The starting design was a 69-residue minibinder that sat against the strands of its target, a CobW C-terminal domain-containing protein from Paenibacillus selenitireducens. All structures and binding effects described here were predicted by computation, not measured in a laboratory.

Target sequence: MSHRTVRLSSNPVLERNPVRSEPSVIPSHTRLRTLCLPCPSNGSITRVQVEHFIMQWSNQLIRAKGDIKFAAHQETQLMQFAGKRIYWEKTRADTDDSYIVLIGLDMDIDLIKQSWARLLPSP

Starting binder sequence: DIRERLDKYDFNPSPTEGGVEVPLTPPDEKGIRVYLWIPKNSDKSRVLVYDKNGNLIKEYKSLQEYLEQ

Folding the sequences together gives this model.
Amino acid sequence: MSHRTVRLSSNPVLERNPVRSEPSVIPSHTRLRTLCLPCPSNGSITRVQVEHFIMQWSNQLIRAKGDIKFAAHQETQLMQFAGKRIYWEKTRADTDDSYIVLIGLDMDIDLIKQSWARLLPSP
Amino acid sequence: DIRERLDKYDFNPSPTEGGVEVPLTPPDEKGIRVYLWIPKNSDKSRVLVYDKNGNLIKEYKSLQEYLEQ
Repeated sequence: MSHRTVRLSSNPVLERNPVRSEPSVIPSHTRLRTLCLPCPSNGSITRVQVEHFIMQWSNQLIRAKGDIKFAAHQETQLMQFAGKRIYWEKTRADTDDSYIVLIGLDMDIDLIKQSWARLLPSP
Repeated sequence: DIRERLDKYDFNPSPTEGGVEVPLTPPDEKGIRVYLWIPKNSDKSRVLVYDKNGNLIKEYKSLQEYLEQ
């Protein structure tokens, strides 16, 4: 038995027989939604900005989790949202990939993405 | 009710180049394992079911579809 990573490709598209695929419907038909937001690798976003962003959307969120790199000492911290509270932990992982994963009910995806984009520096 | 179902999952995402993978189940007695895949900057996610050899044997269009089994 192989102990390989379970991902077979970078795209979850199946070549099995879903020939009669429904087009992607707007997620309004699926109440439970997920969203992965990338964070700047240069650490330009602050902890307070992340906290305000999460709490702004807390009524739509069930879980959030992310490794976020901060410019102060180039330190990465783990953010977790559960039970309407935010928790921070220092992580020993030295990752260049900063992100936040959101899971929630009836999340307003477009508005959440717009709110997040306002925190990011202009390219 | 969906909130209660999600309380059973320890959401430990692992970053990849195209998104994140979240293990939903450990391998069962047949080696079947289940992952949630969330692409970057996307609300389009899939639940992927692999056999013990790493072959993709089933796919769900969303986390909700998977949970409604």

The binder's first helix rested I2, R3 and L6 on a hydrophobic patch formed by target L32 and I62, and L63 and Q64 of its second helix also met target L32. From the binder's strands, F11 hydrogen-bonded through backbone to target K65, P13, P15 and V20 gathered around target Y99, and I38 lay along target T34, L35 and C36. In a binder loop, N41 paired its backbone with that of target C36, and D43 formed a salt bridge with target R33.

Round 1 introduced P23->E/K30->D/P39->G, and the result was predicted to bind better. Binder positions 23 and 30 had no lasting target contact before or after, and position 39, in the third strand, only grazed target C36. However, the binder resettled: its S42 gained a backbone hydrogen bond with target C36, and its L63 reached target T34. Replacing rigid P39 with glycine may have freed the neighbouring loop, but no substitution was tested alone. This variant became the working design.

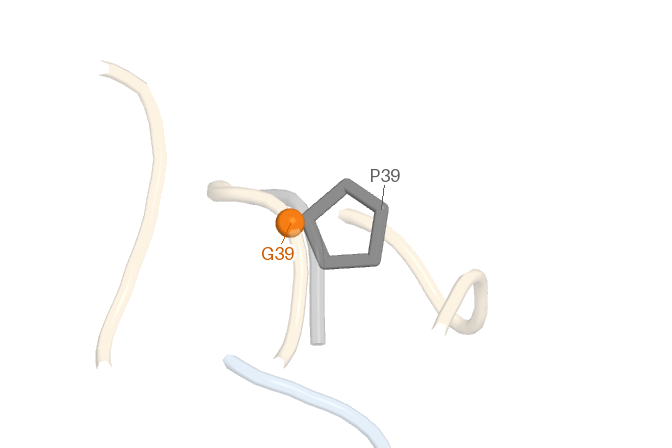
Binder P39->G is shown with no target residue near enough to draw; close-ups colour the old side chain gray, the new one orange and target residues blue. Here and below, any dashes link polar atoms that lie close in one sampled model; the discussion ignores those that don't recur across predictions.

Round 2, L6->W/Y35->W, gave a predicted loss. In the first helix, W6 kept leucine's contact with target I62 and its backbone hydrogen bond to target R63, and also reached target I103. Binder position 35 stayed out of contact. The binder moved, perhaps to accommodate the bulky ring at position 6, though either tryptophan could have been responsible. Neither was kept.

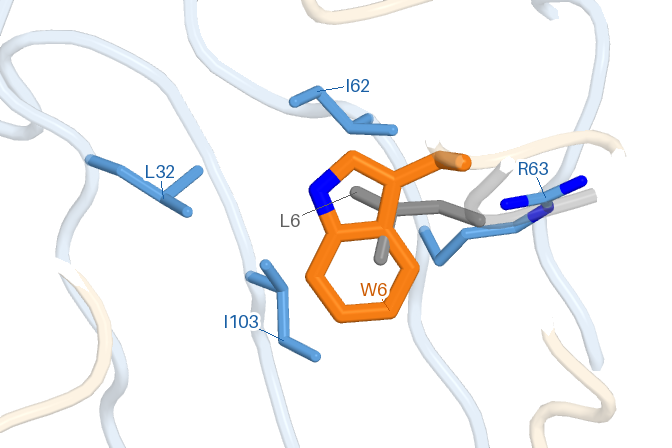
Binder L6->W is shown with target L32, I62, R63 and I103.

In round 3, E68->K left predicted binding about the same. Neither glutamate nor lysine at this position in the second helix engaged the target consistently, which probably explains why reversing the charge mattered so little. The working design retained E68.

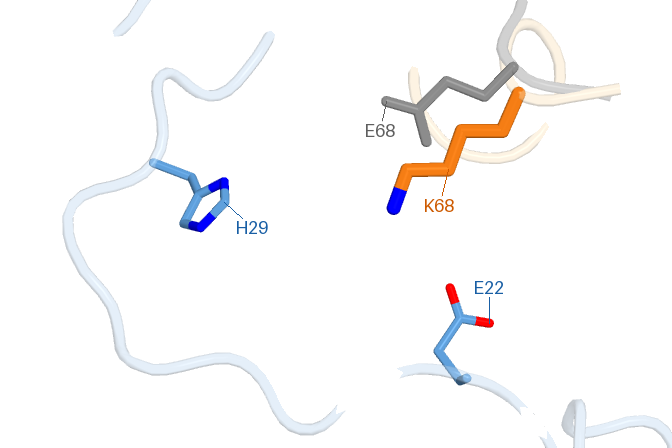
Binder E68->K is shown with target E22 and H29.

Round 4 tried I38->L/Q64->R, which was predicted to bind far worse. Binder I38 had lain against target T34, L35, C36 and V101, while binder Q64 had hydrogen-bonded to the backbone of target R31 and L32. The variant could not be placed reliably, so its contacts are unknown. Leucine suits strands less well than isoleucine, and arginine may be unwelcome near target R31 and R33, but these possibilities were not separated. The pair was dropped.

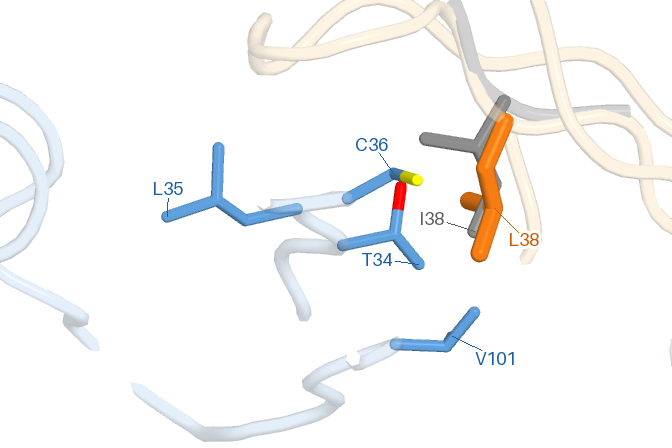
Binder I38->L is shown with target T34, L35, C36 and V101, the variant overlaid on the earlier design's pose.

With R3->V/E21->S, round 5 produced a large predicted gain. In the first helix, V3 preserved arginine's contact with target I62 and added target L105. In the second strand, S21 gave up a faint contact with target V6. As the binder shifted, its Y9 replaced its L6 in hydrogen-bonding to target R63, and its N12 and S45 lost their bonds to target K65 and T34. A compact nonpolar side chain plausibly suits the hydrophobic patch better than arginine, although the gain belongs to the pair. Both substitutions entered the working design.

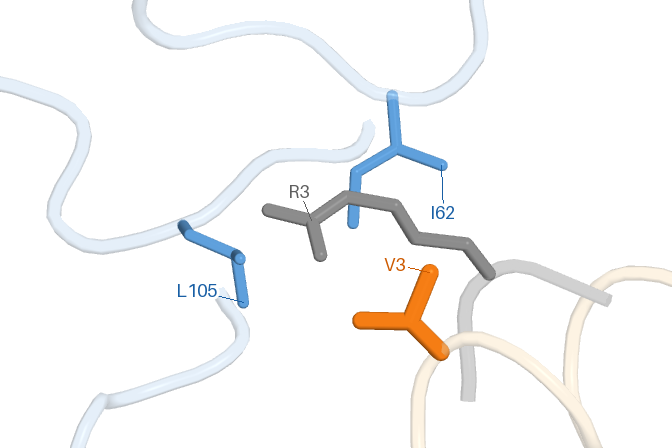
Binder R3->V is shown beside target I62 and L105.

Round 6 combined F11->I/Q64->N, for a large predicted loss. In the first strand, I11 kept the backbone hydrogen bond to target K65 and leaned against that residue, but no longer reached target I103. Binder N64 touched target T30 and L32 without glutamine's hydrogen bond to the latter's backbone. Both replacements are shorter, so insufficient reach is a reasonable explanation at either site. The working design was unchanged.

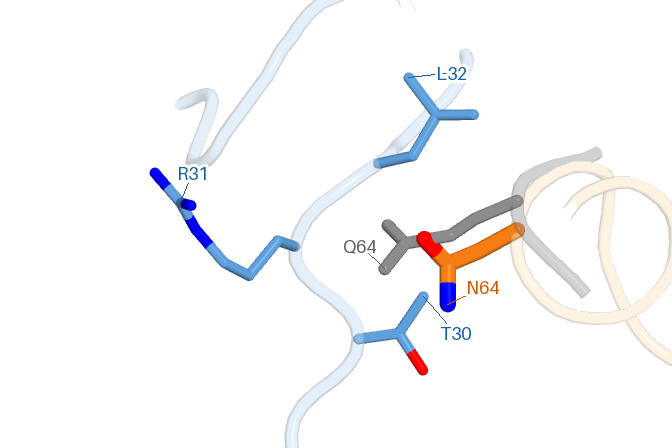
Binder Q64->N is shown with target T30, R31 and L32, the old binder overlaid on the new pose.

The substitution in round 7, Y9->F, was predicted to bind worse. This binder loop residue lost only its hydroxyl group, and its backbone hydrogen bond to target R63 survived. The contacts do not explain the loss. Tyrosine stayed.

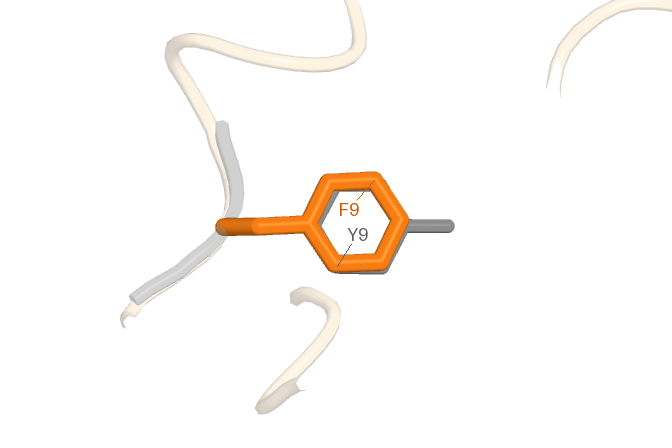
Binder Y9->F is shown with the old binder overlaid on the new pose and no target residue near enough to draw.

Round 8 tested N41->S, with essentially no predicted change. Serine preserved the loop's backbone hydrogen bonds to target C36 and K113 but lost contact with target P38. The binder also moved, bringing its R33 and Y35 into hydrogen bonds with the backbone of target R16. Bonds made through backbone can survive a change of side chain, which may explain the tolerance. N41 was retained.

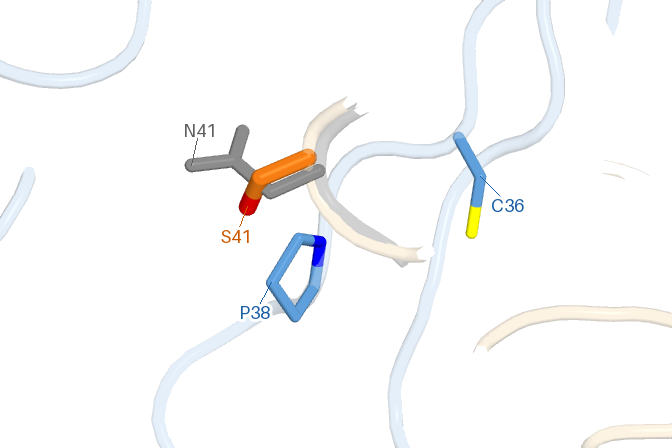
Binder N41->S is shown with target C36 and P38, the old binder overlaid on the new pose.

In round 9, F11->W/P15->F/D43->N brought a large predicted loss. Binder W11 spread beyond phenylalanine's contacts onto target A64, K65 and V101. Further along that strand, F15 kept target Y99 but lost target D97, and in the loop, neutral N43 gave up the salt bridge to target R33. The missing charge, or displacement by the larger rings, may have outweighed the wider contact. None was carried forward.

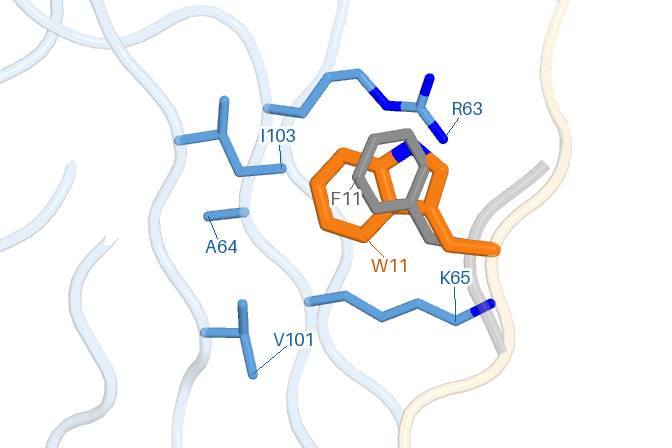
Binder F11->W is shown with target R63, A64, K65, V101 and I103, the old binder overlaid on the new pose.

Round 10 made F11->Q/D43->L/Q64->R, and this variant was predicted to bind far worse. It removed the ring that had rested on target R63 and I103, the acid paired with target R33, and the amide beside target L32. No dependable arrangement of the complex emerged, so the damage could not be traced to any one site. The variant was discarded.

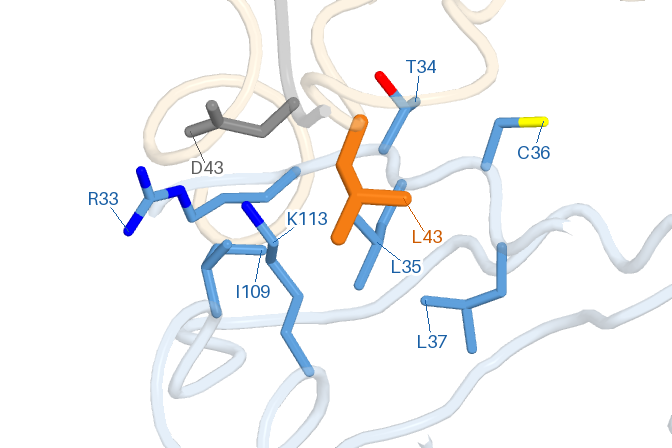
Binder D43->L is shown with target R33, T34, L35, C36, L37, I109 and K113, the variant overlaid on the earlier design's pose.

Round 11, N41->G/D43->N/L63->F, ended in a large predicted loss. Binder G41 kept its backbone bonds but lost target P38, and F63 in the second helix met target L32, T34 and I103 as leucine had. Binder N43 traded the salt bridge with target R33 for simple contact and a hydrogen bond to the backbone of target T34. Binder S42 also lost its bond to target C36. Together with rounds 9 and 10, this suggests that the charge at position 43 matters, though it was never changed alone. The working design stood.

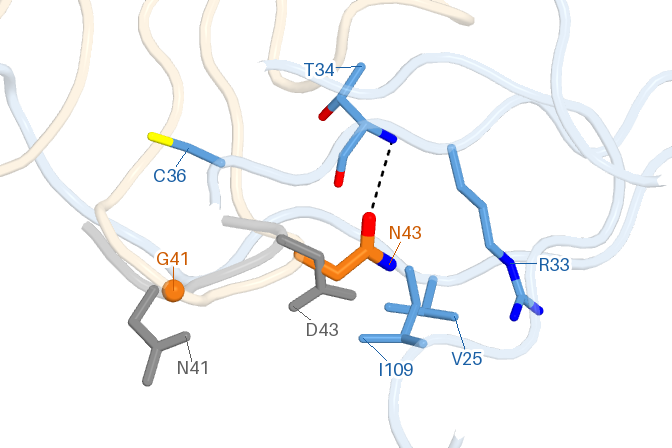
Binder N41->G/D43->N is shown with target V25, R33, T34, C36 and I109, the old binder overlaid on the new pose.

For K40->D/S42->E in round 12, the prediction was much worse binding. Binder position 40 went from grazing target C36 and P38 to grazing target T34. Binder E42 lost serine's backbone pairing with target C36 and only brushed target R33, while binder P13 came away from target Y99. The added acids formed no salt bridge and may instead have distorted the loop. Both were set aside.

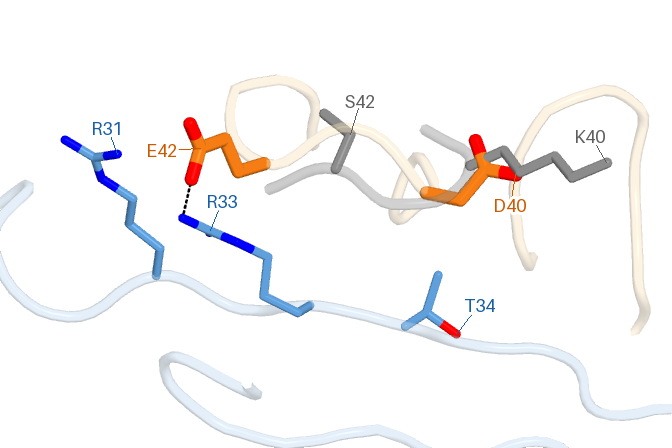
Binder K40->D/S42->E is shown with target R31, R33 and T34, the old binder overlaid on the new pose.

Round 13 introduced L6->N, a large predicted loss. Leucine had held this part of the first helix against target I62, whereas asparagine found no lasting partner. The binder shifted, and its V3 also left target I62. A polar amide is probably a poor match for this hydrophobic patch, so L6 remained.

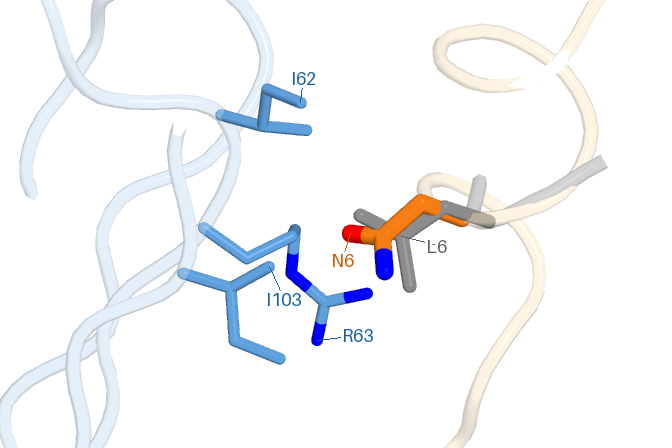
Binder L6->N is shown with target I62, R63 and I103, the old binder overlaid on the new pose.

Round 14 tried W37->E, which was predicted to bind better. Neither residue at this position in the third strand made sustained contact with the target, so the contacts offer no explanation. Glutamate may be more comfortable in solvent than a large aromatic ring, but that is conjecture. E37 joined the working design.

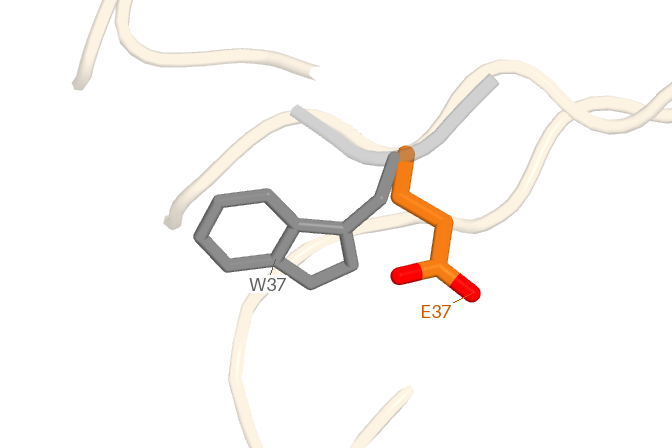
Binder W37->E is shown with no target residue near enough to draw.

In round 15, S42->G caused a large predicted loss. The loop's backbone bond from position 42 to target C36 disappeared, leaving only glancing contacts with target T34, L35 and K113. Glycine has the backbone groups to make that bond, so its extra flexibility may have let the loop slip out of alignment. Serine was kept.

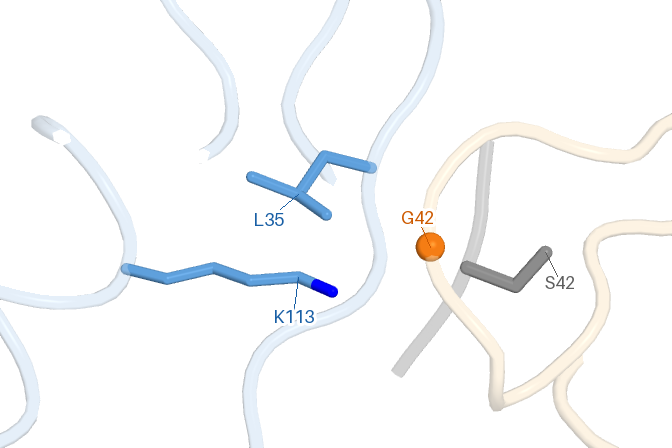
Binder S42->G is shown with target L35 and K113, the old binder overlaid on the new pose.

Round 16 tested S42->N, and the variant was predicted to bind worse. Asparagine also lost the pairing with target C36, merely brushing target K113, and binder P13 and P15 moved off target Y99. Glutamate, glycine and asparagine had now all lacked the bond, suggesting that serine's small polar side chain supports the loop shape needed for it. S42 again stayed.

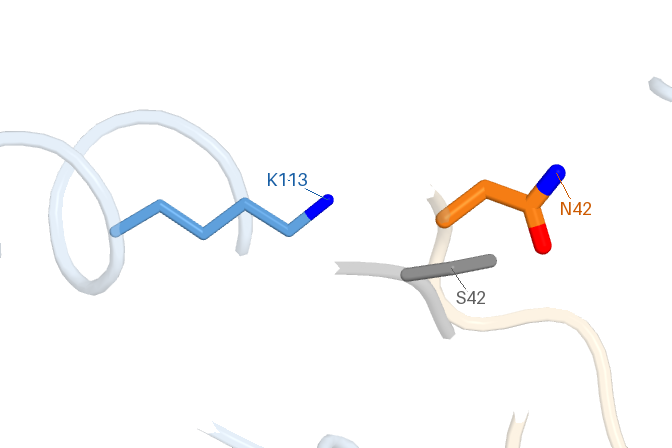
Binder S42->N is shown with target K113, the old binder overlaid on the new pose.

With V20->W, round 17 gave a large predicted loss. Valine in the second strand had nestled among target C36, Y99 and V101; tryptophan kept the first two but lost V101. As the binder moved, its P13 lost a hydrogen bond to target Y99, and its P15 lost contact with that residue. The ring was probably too large for the space, and it was not adopted.

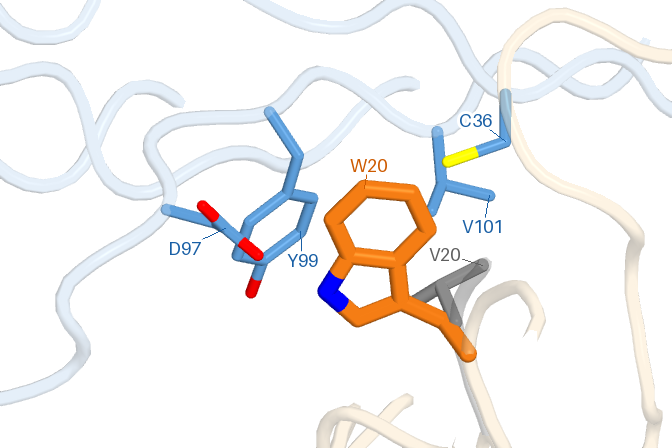
Binder V20->W is shown with target C36, D97, Y99 and V101.

The best design overall was the working design from round 14, carrying R3->V/E21->S/P23->E/K30->D/W37->E/P39->G. It was predicted to bind far better than the starting design, and its interface was modelled with confidence.

Final binder sequence: DIVERLDKYDFNPSPTEGGVSVELTPPDEDGIRVYLEIGKNSDKSRVLVYDKNGNLIKEYKSLQEYLEQ

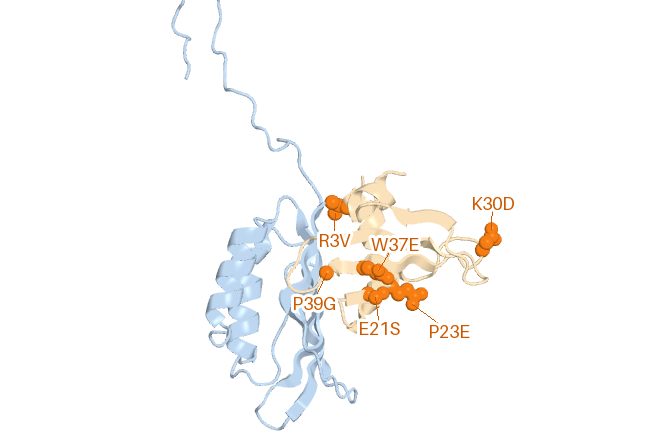
The whole final complex is shown with the target pale blue, the binder pale orange and the side chains that differ from the start as orange spheres.

Against this target, the predictions favor modestly sized nonpolar side chains at the centre of the interface: binder V3 and L6 on the target's L32, I62 and L105 patch, and binder V20 among target C36, Y99 and V101. They also favor backbone pairing with target C36 through binder positions 41 and 42, with asparagine or serine at 41 and serine at 42. Tyrosine was preferred to phenylalanine at binder position 9, and glutamate to tryptophan at 37, for reasons the contacts did not reveal.

Evidence from combined substitutions is less certain, but it supports keeping the binder's aromatic F11 against target I103, P15 beside target Y99, branched I38 and aliphatic L63 at target T34, acidic D43 opposite target R33, and Q64 within hydrogen-bonding reach of target L32. The predictions argue against a polar residue at binder position 6, a bulky ring at 20, replacing serine at 42 and, more tentatively, removing the charge at 43 or placing tryptophan at 6 or 11.